Scientist: The target is a chalcone isomerase domain-containing protein from Massilia eburnea: MASPTWRDEVPDALVVGRGEMRWLGFRIYRAVLWGDRQPFDPGSKFALQLTYYRSISRDRLVNTSMDEMRRIGSAPRDEVGQTRWRSLLQGAFVDVQPGDQLTGVSIPGYGMRFYHGEKQLADISDPVLAKAFFDIWLNEKSRDPELRSQLLGKSP
The starting minibinder is: MESFEEYYKKLQEYLKKNPKKAEEIKESFKEQLKKAGEKRRTRIRAALAVIDNKEDPASFDEFAGVLNEKEREFFVFRAKEVIKLLEEQ

Computed backbone of the complex, before any changes:
């Protein structure tokens, strides 16, 4: 039996928007937000697909994610909660190389699933973590408001 | 602020030592200029001055002057991240 892919999670997925993460002009990744409806509803299933331009270690991906969730104020304040979230994300990521794709799928009320290419890496049944994680890109406090606007399908 | 000027200089020194990476971000900013609105063009031109490694005080003052305090803090944050990431490649 073929393993499911992220496209099986969001049937009839459509591109809501796309953009590029750049740090001081250095390309880090391309991003595509896939949704199941227009206008986009963050309360429905969606997928955020990142295609990397750089080699980035798993630990750095996890640390950056935890740092951003803490900055936004959506991470647990207690050490036990943060350790739990970090551990879950460590299971969801791998080291990436240029050209690699990591895709996160948000499943409302349940949590999220992660894919490296077509391979499922993790199934995280924690809707609070899932919202906090995708809010890294989609919350109004996102560190890159231009990328957020592009992902949400807003024209320049 | 001291941290902003410190990282402006560190980034310039890094790009001076790494001319291929400097050309990469120059090309990236030139692509962005083709699509940029008015506010973004000013920031991009200031960033290109960093890449051109101009050593005169007017280049630093121009770069600092196009950024507000939050944007300068963001620059420091991103400069730290970029230098660390690229040194790990």

Colleague: All structures and binding changes here come from computation, not observation.

Scientist: How does the first round go, with binder swaps R40N and E81V?

Colleague: Arg40 forms a salt bridge with target Glu146, while Glu81 bridges to target Arg60 and rests on its Trp23. The result is a large predicted loss, with no reliable bound structure. Removing charge partners at both sites may be too costly.

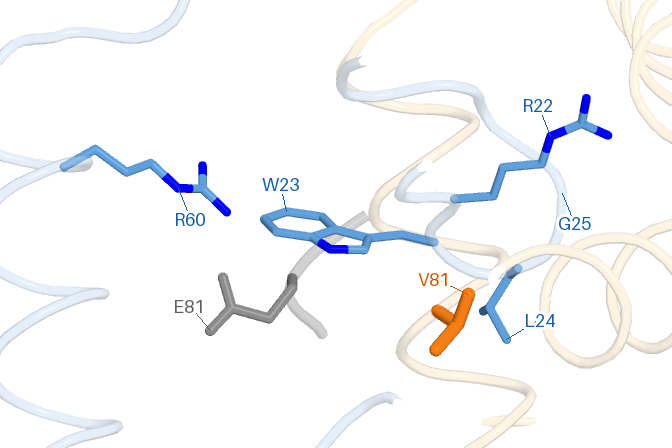
E81V overlaid on the earlier pose near target Trp23 and Arg60, with the old side chain gray, the new orange and the target blue. These views use one predicted model apiece and draw its polar contacts as dashes; a bond that most other predictions lack is treated as absent in the text.

Scientist: What about L15F with L85R?

Colleague: Leu15 touches target Phe26, and Leu85 lies against target Trp23 and Arg60. A loss is predicted, and the placement becomes uncertain. Arginine might be repelled by Arg60, though the phenylalanine could also contribute.

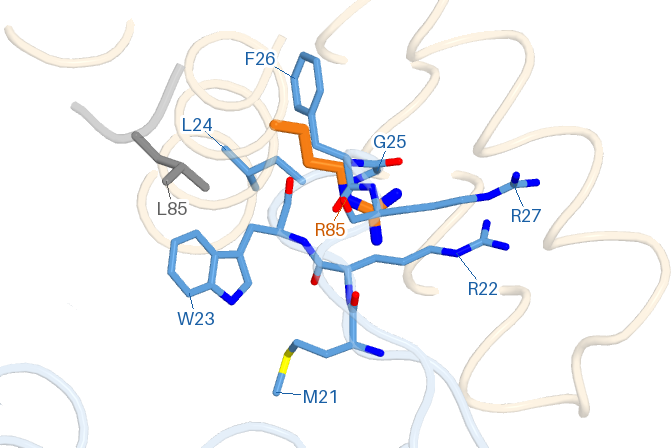
L85R overlaid on the earlier pose near target Trp23 and Phe26.

Scientist: And E31Q, R78M and E88D?

Colleague: Glu31 pairs with target Arg22 and Arg27, and Glu88 with target Arg60. Arg78 lies on the target's Trp23 and Leu24, near its like-charged Arg143. Together they bring a large predicted loss and no dependable pose. Neutralizing one acid and shortening another could weaken the salt bridges, but no swap is isolated.

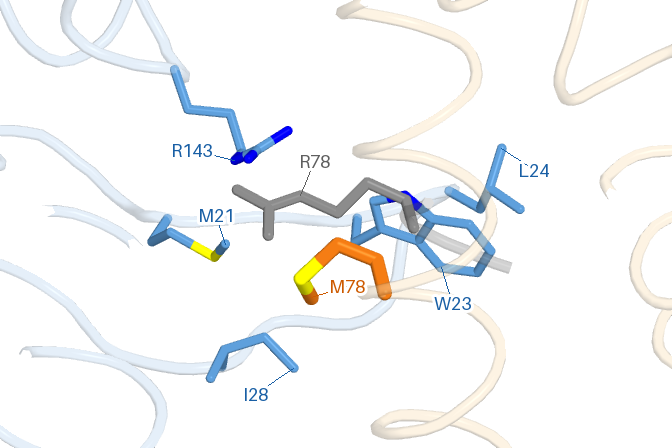
R78M near target Trp23, Leu24 and Arg143.

Scientist: Suppose we take R40M and R78L?

Colleague: These replace the arginines beside target Glu146 and Trp23. The predicted loss is large. With no trustworthy complex, the cause is unclear, though methionine cannot keep the salt bridge.

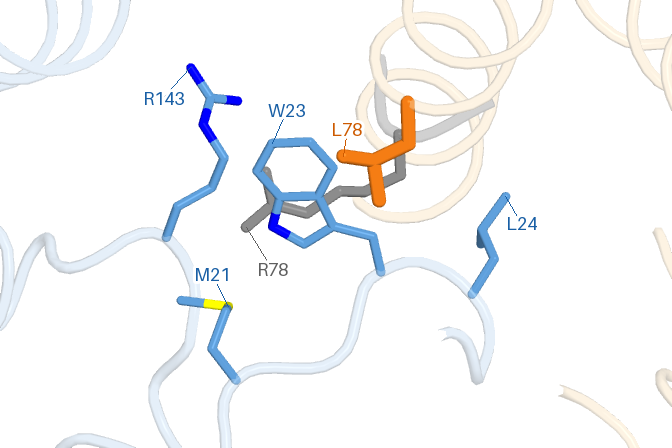
R78L overlaid on the earlier pose near target Trp23, Leu24 and Arg143.

Scientist: What happens with S28E and V82I?

Colleague: Ser28 hydrogen-bonds to target Arg22 and the backbone of target Gly25. Val82 sits against the target's Trp23, Leu24 and Phe26. This gives a large predicted loss, and the binder finds no settled position. Both replacements are bigger, so crowding is plausible.

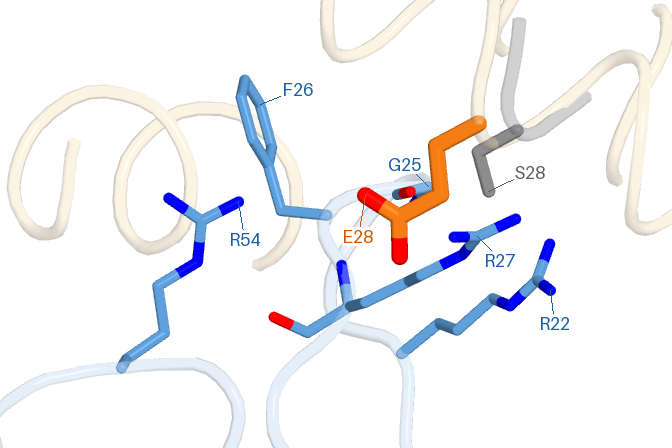
S28E overlaid on the earlier pose near target Arg22 and Gly25.

Scientist: How about F74E and V82T?

Colleague: Phe74 leans on target Arg143, and Val82 occupies that hydrophobic patch. The pair yields a predicted gain and becomes the parent sequence. Glu74 adds a salt bridge to Arg143. Thr82, about valine's size, keeps target Leu24 and Phe26, and binder Leu11 now reaches Leu24. The charge pairing may help, but the credit can't be divided.

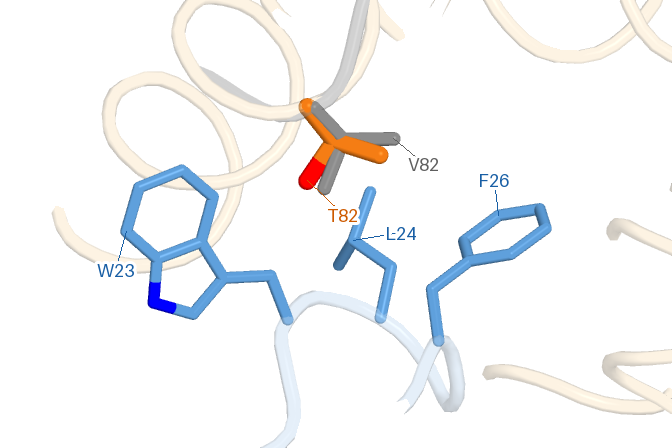
V82T near target Trp23, Leu24 and Phe26.

Scientist: From that parent, what do R78E and K84Y do?

Colleague: Arg78 now bridges to target Asp144 besides covering Trp23 and Leu24, and Lys84 touches target Arg60. They produce a large predicted loss, without a credible pose. Glutamate may suit neither the hydrophobic patch nor the neighboring aspartate.

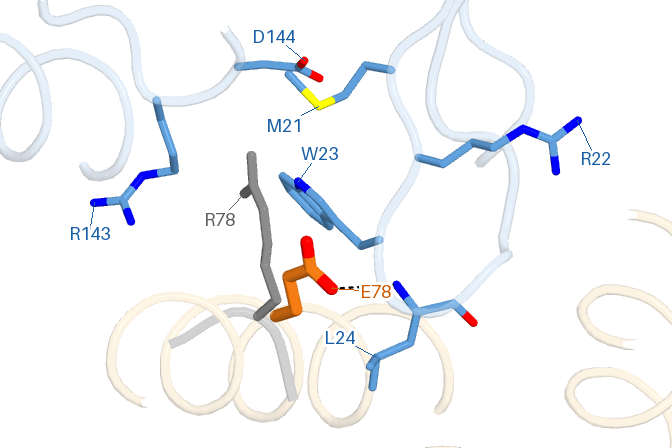
R78E near target Leu24, Arg143 and Asp144.

Scientist: And E24D, F77W and Q89M?

Colleague: Binder Glu24 touches target Phe26 and pairs with target Arg54. Phe77 meets target Arg143, and Gln89 hydrogen-bonds to the backbone of target Ser55. Again the predicted loss is large and the docking unresolved. Aspartate may fall short, tryptophan may crowd, and methionine lacks glutamine's amide.

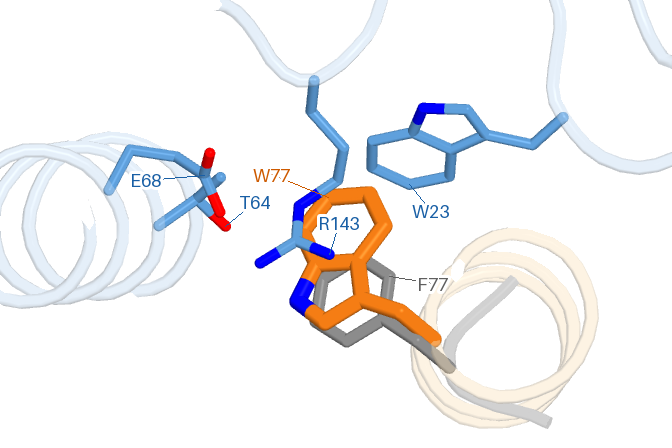
F77W near target Thr64, Glu68 and Arg143.

Scientist: Where do F29Q and T82W lead?

Colleague: Phe29 covers target Leu24 and Gly25, and Thr82 contacts target Leu24 and Phe26. They lead to a large predicted loss with no firm pose. Given the isoleucine round, I suspect position 82 has little spare room.

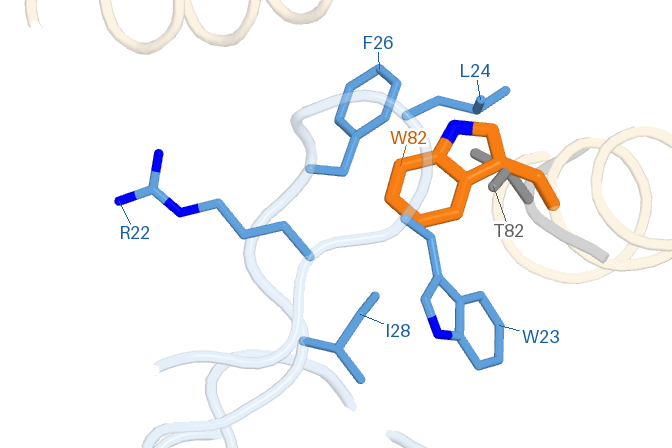
T82W overlaid on the earlier pose near target Leu24 and Phe26.

Scientist: What of L15F with L85W?

Colleague: Leu15 only grazes target Phe26, while Leu85 nestles among the target's Trp23, Arg54 and Arg60. A large predicted loss follows, leaving the arrangement uncertain. Tryptophan may be too bulky, but L15F accompanies both substitutions at 85 and could be responsible.

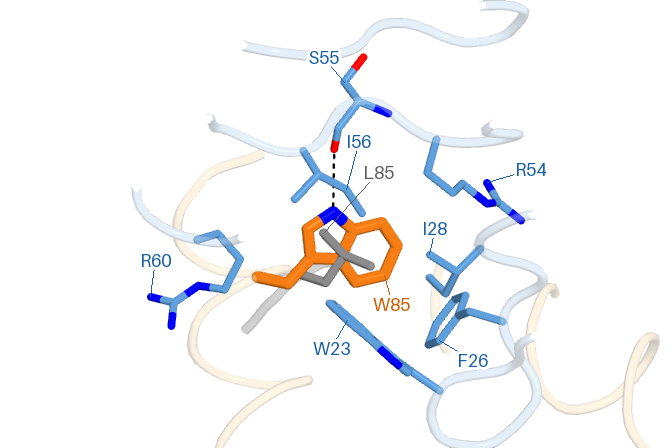
L85W near target Trp23, Arg54 and Arg60.

Scientist: How do F29H, R41A and F77Y fare?

Colleague: Phe29 rests on target Leu24 and Gly25, Phe77 on target Arg143, and Arg41 has no lasting contact. This is a predicted gain, so all three enter the parent sequence. His29 only brushes its neighbors, Ala41 stays clear, and Tyr77 keeps Arg143, which binder Arg78 now also touches. Those contacts don't readily explain the gain.

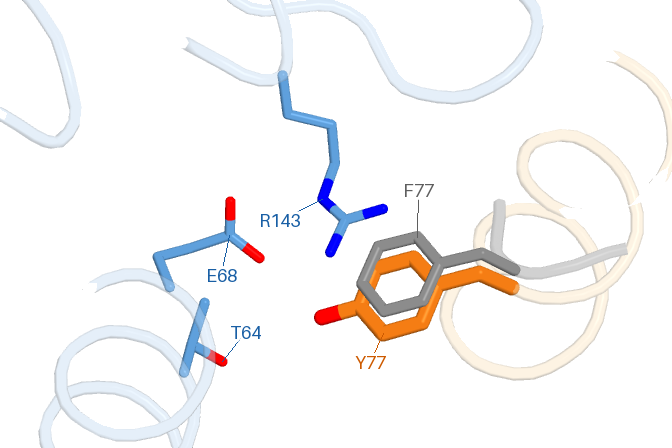
F77Y near target Thr64, Glu68 and Arg143.

Scientist: Then K21T, S28D and L86F?

Colleague: Lys21 and Leu86 both touch target Phe26, and Ser28 hydrogen-bonds to target Arg22 and Gly25. The prediction is a loss. Thr21 and Phe86 retain Phe26. Asp28 bridges to target Arg22 and Arg27, but serine's hydrogen bonds vanish, as do binder Glu31's bridges to those arginines. Aspartate seems to take over existing partners rather than add any.

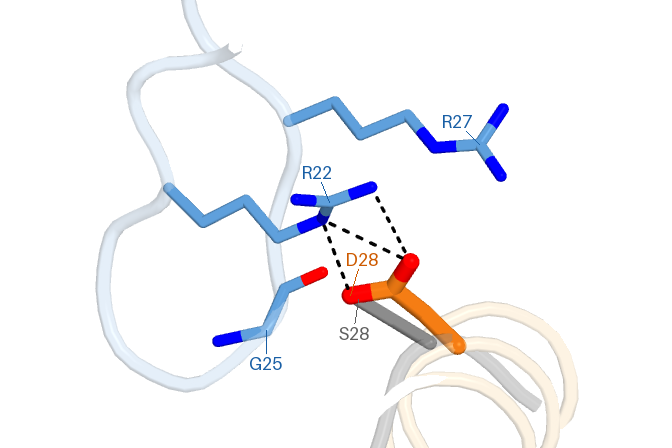
S28D near target Arg22, Gly25 and Arg27.

Scientist: What comes of Q32M and Q89Y?

Colleague: Gln32 lies along target Arg22, and Gln89 bonds to the target's Ser55 backbone. Out comes a large predicted loss, with no convincing placement. The amides may matter at these polar sites, though neither is tested alone.

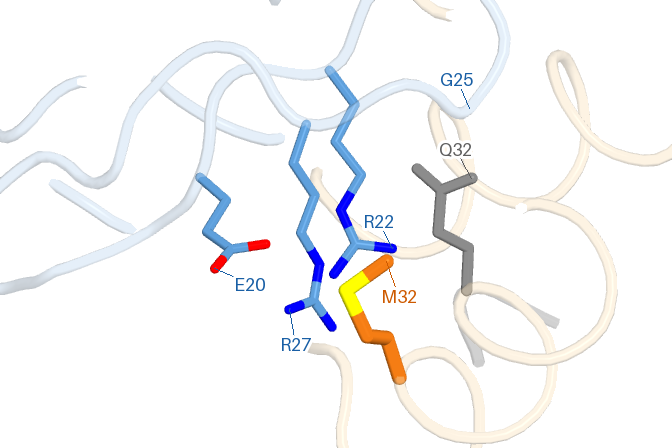
Q32M overlaid on the earlier pose near target Arg22 and Arg27.

Scientist: And R78M with K84E?

Colleague: Arg78 contacts the target's Trp23, Leu24 and Arg143 and pairs with its Asp144. Lys84 just skims target Arg60. A gain is predicted, and the parent sequence takes both. Met78 keeps the packing without a positive charge beside Arg143, and Glu84 bridges to Arg60. Binder Tyr77 gains a hydrogen bond to target Asp67, although binder Glu74 loses Arg143. Better charge matching is a likely reason. R78M's earlier loss may therefore reflect its companion swaps or a different parent.

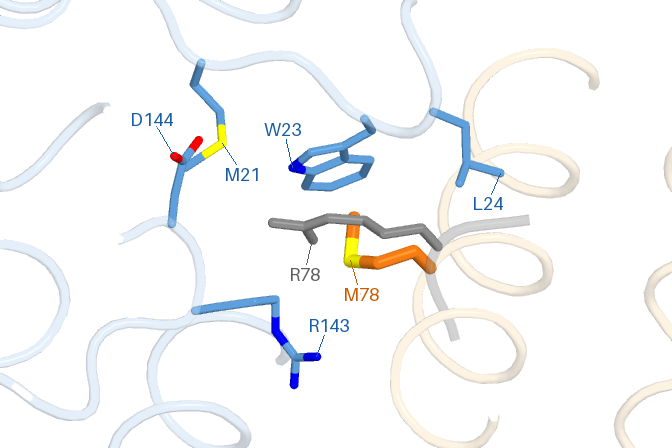
R78M near target Trp23, Leu24, Arg143 and Asp144.

Scientist: What about S28L and A47I?

Colleague: Ser28 still bonds to target Arg22 and Gly25, while Ala47 makes no steady contact. These cause a large predicted loss. Leu28 touches the same residues without hydrogen bonds, Ile47 reaches target Leu24, and binder Glu31 loses its bridge to Arg22. Added hydrophobic contact apparently cannot replace the polar network.

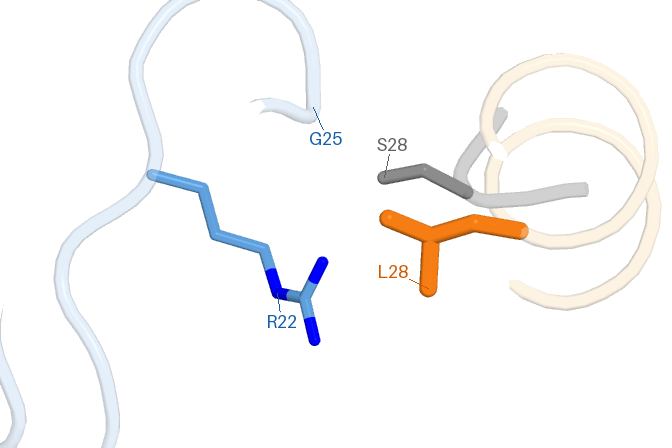
S28L near target Arg22 and Gly25, with the old binder overlaid on the new pose.

Scientist: How do R40I and E81H turn out?

Colleague: Arg40 pairs with target Glu146. Glu81 touches target Trp23 and pairs with Arg60, though the target's acidic Asp67 is close. They register a predicted loss. Ile40 makes no regular contact, and His81 keeps only a hydrogen bond to Arg60. As in the first round, the missing charges probably matter.

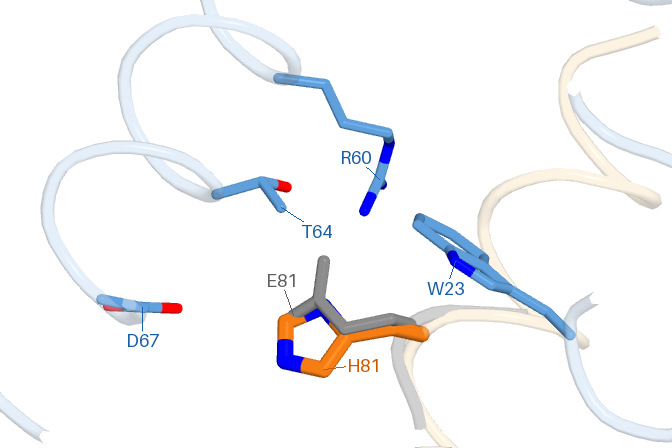
E81H near target Trp23, Arg60 and Asp67.

Scientist: And S28L, K70E and L85I?

Colleague: Ser28 holds target Arg22 and Gly25, Lys70 has no stable partner, and Leu85 fits against target Trp23, Ile56 and Arg60. The model predicts a large loss and no reliable pose. Losing serine's hydrogen bonds could contribute, as could isoleucine's different branching.

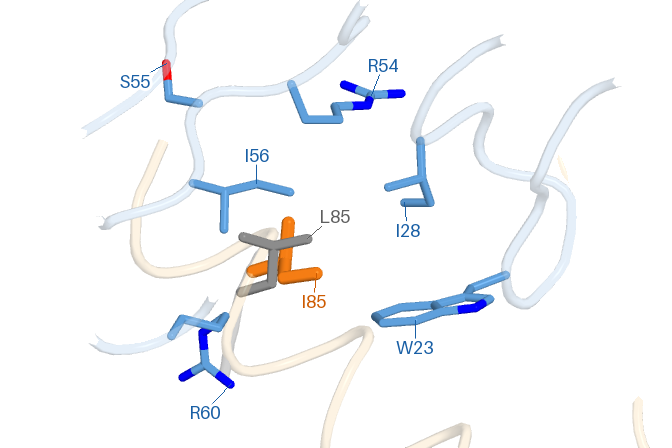
L85I near target Trp23, Ile56 and Arg60.

Scientist: What do K30E and I83L do?

Colleague: Neither Lys30 nor Ile83 consistently touches the target. The pair delivers a predicted gain and is carried forward. The new residues also stay off the interface, so contacts offer no explanation. An effect on the binder's own helices is possible.

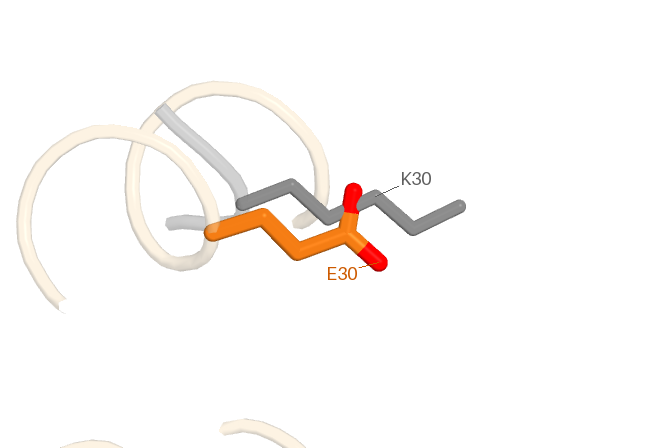
K30E, with no target residue close enough to draw.

Scientist: Which design comes out best overall?

Colleague: That one, with a large predicted gain over the start and a confidently modelled interface. It carries F29H, K30E, R41A, F74E, F77Y, R78M, V82T, I83L and K84E: MESFEEYYKKLQEYLKKNPKKAEEIKESHEEQLKKAGEKRATRIRAALAVIDNKEDPASFDEFAGVLNEKEREEFVYMAKETLELLEEQ

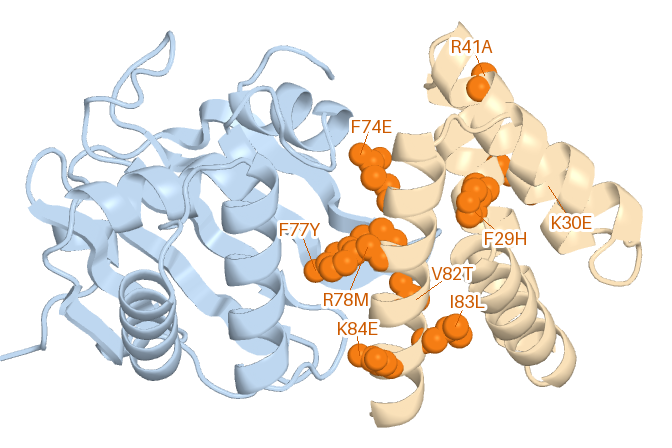
The final complex, target pale blue and binder pale orange, with side chains changed from the start as orange spheres.

Scientist: So what does this target want from a binder?

Colleague: The predictions favor close packing around the target's Trp23, Leu24, Gly25 and Phe26, supplied by binder Ile25, Phe75, Met78, Leu85 and Leu86, with a compact threonine at 82. Small, polar Ser28 suits the target's Arg22 and Gly25 backbone, and every round replacing it brings a predicted loss.

They also favor glutamates facing the target's arginines: binder position 24 for Arg54, 31 for Arg22 and Arg27, and 81, 84 and 88 for Arg60. Binder Tyr77 serves target Asp67 and Arg143, Arg40 stays by target Glu146, and Gln32 and Gln89 meet target Arg22 and Ser55.

They disfavor extra bulk at 28, 82 or 85, and shortening or neutralizing those acids. Since the swaps always come in groups, each single-position preference remains an inference.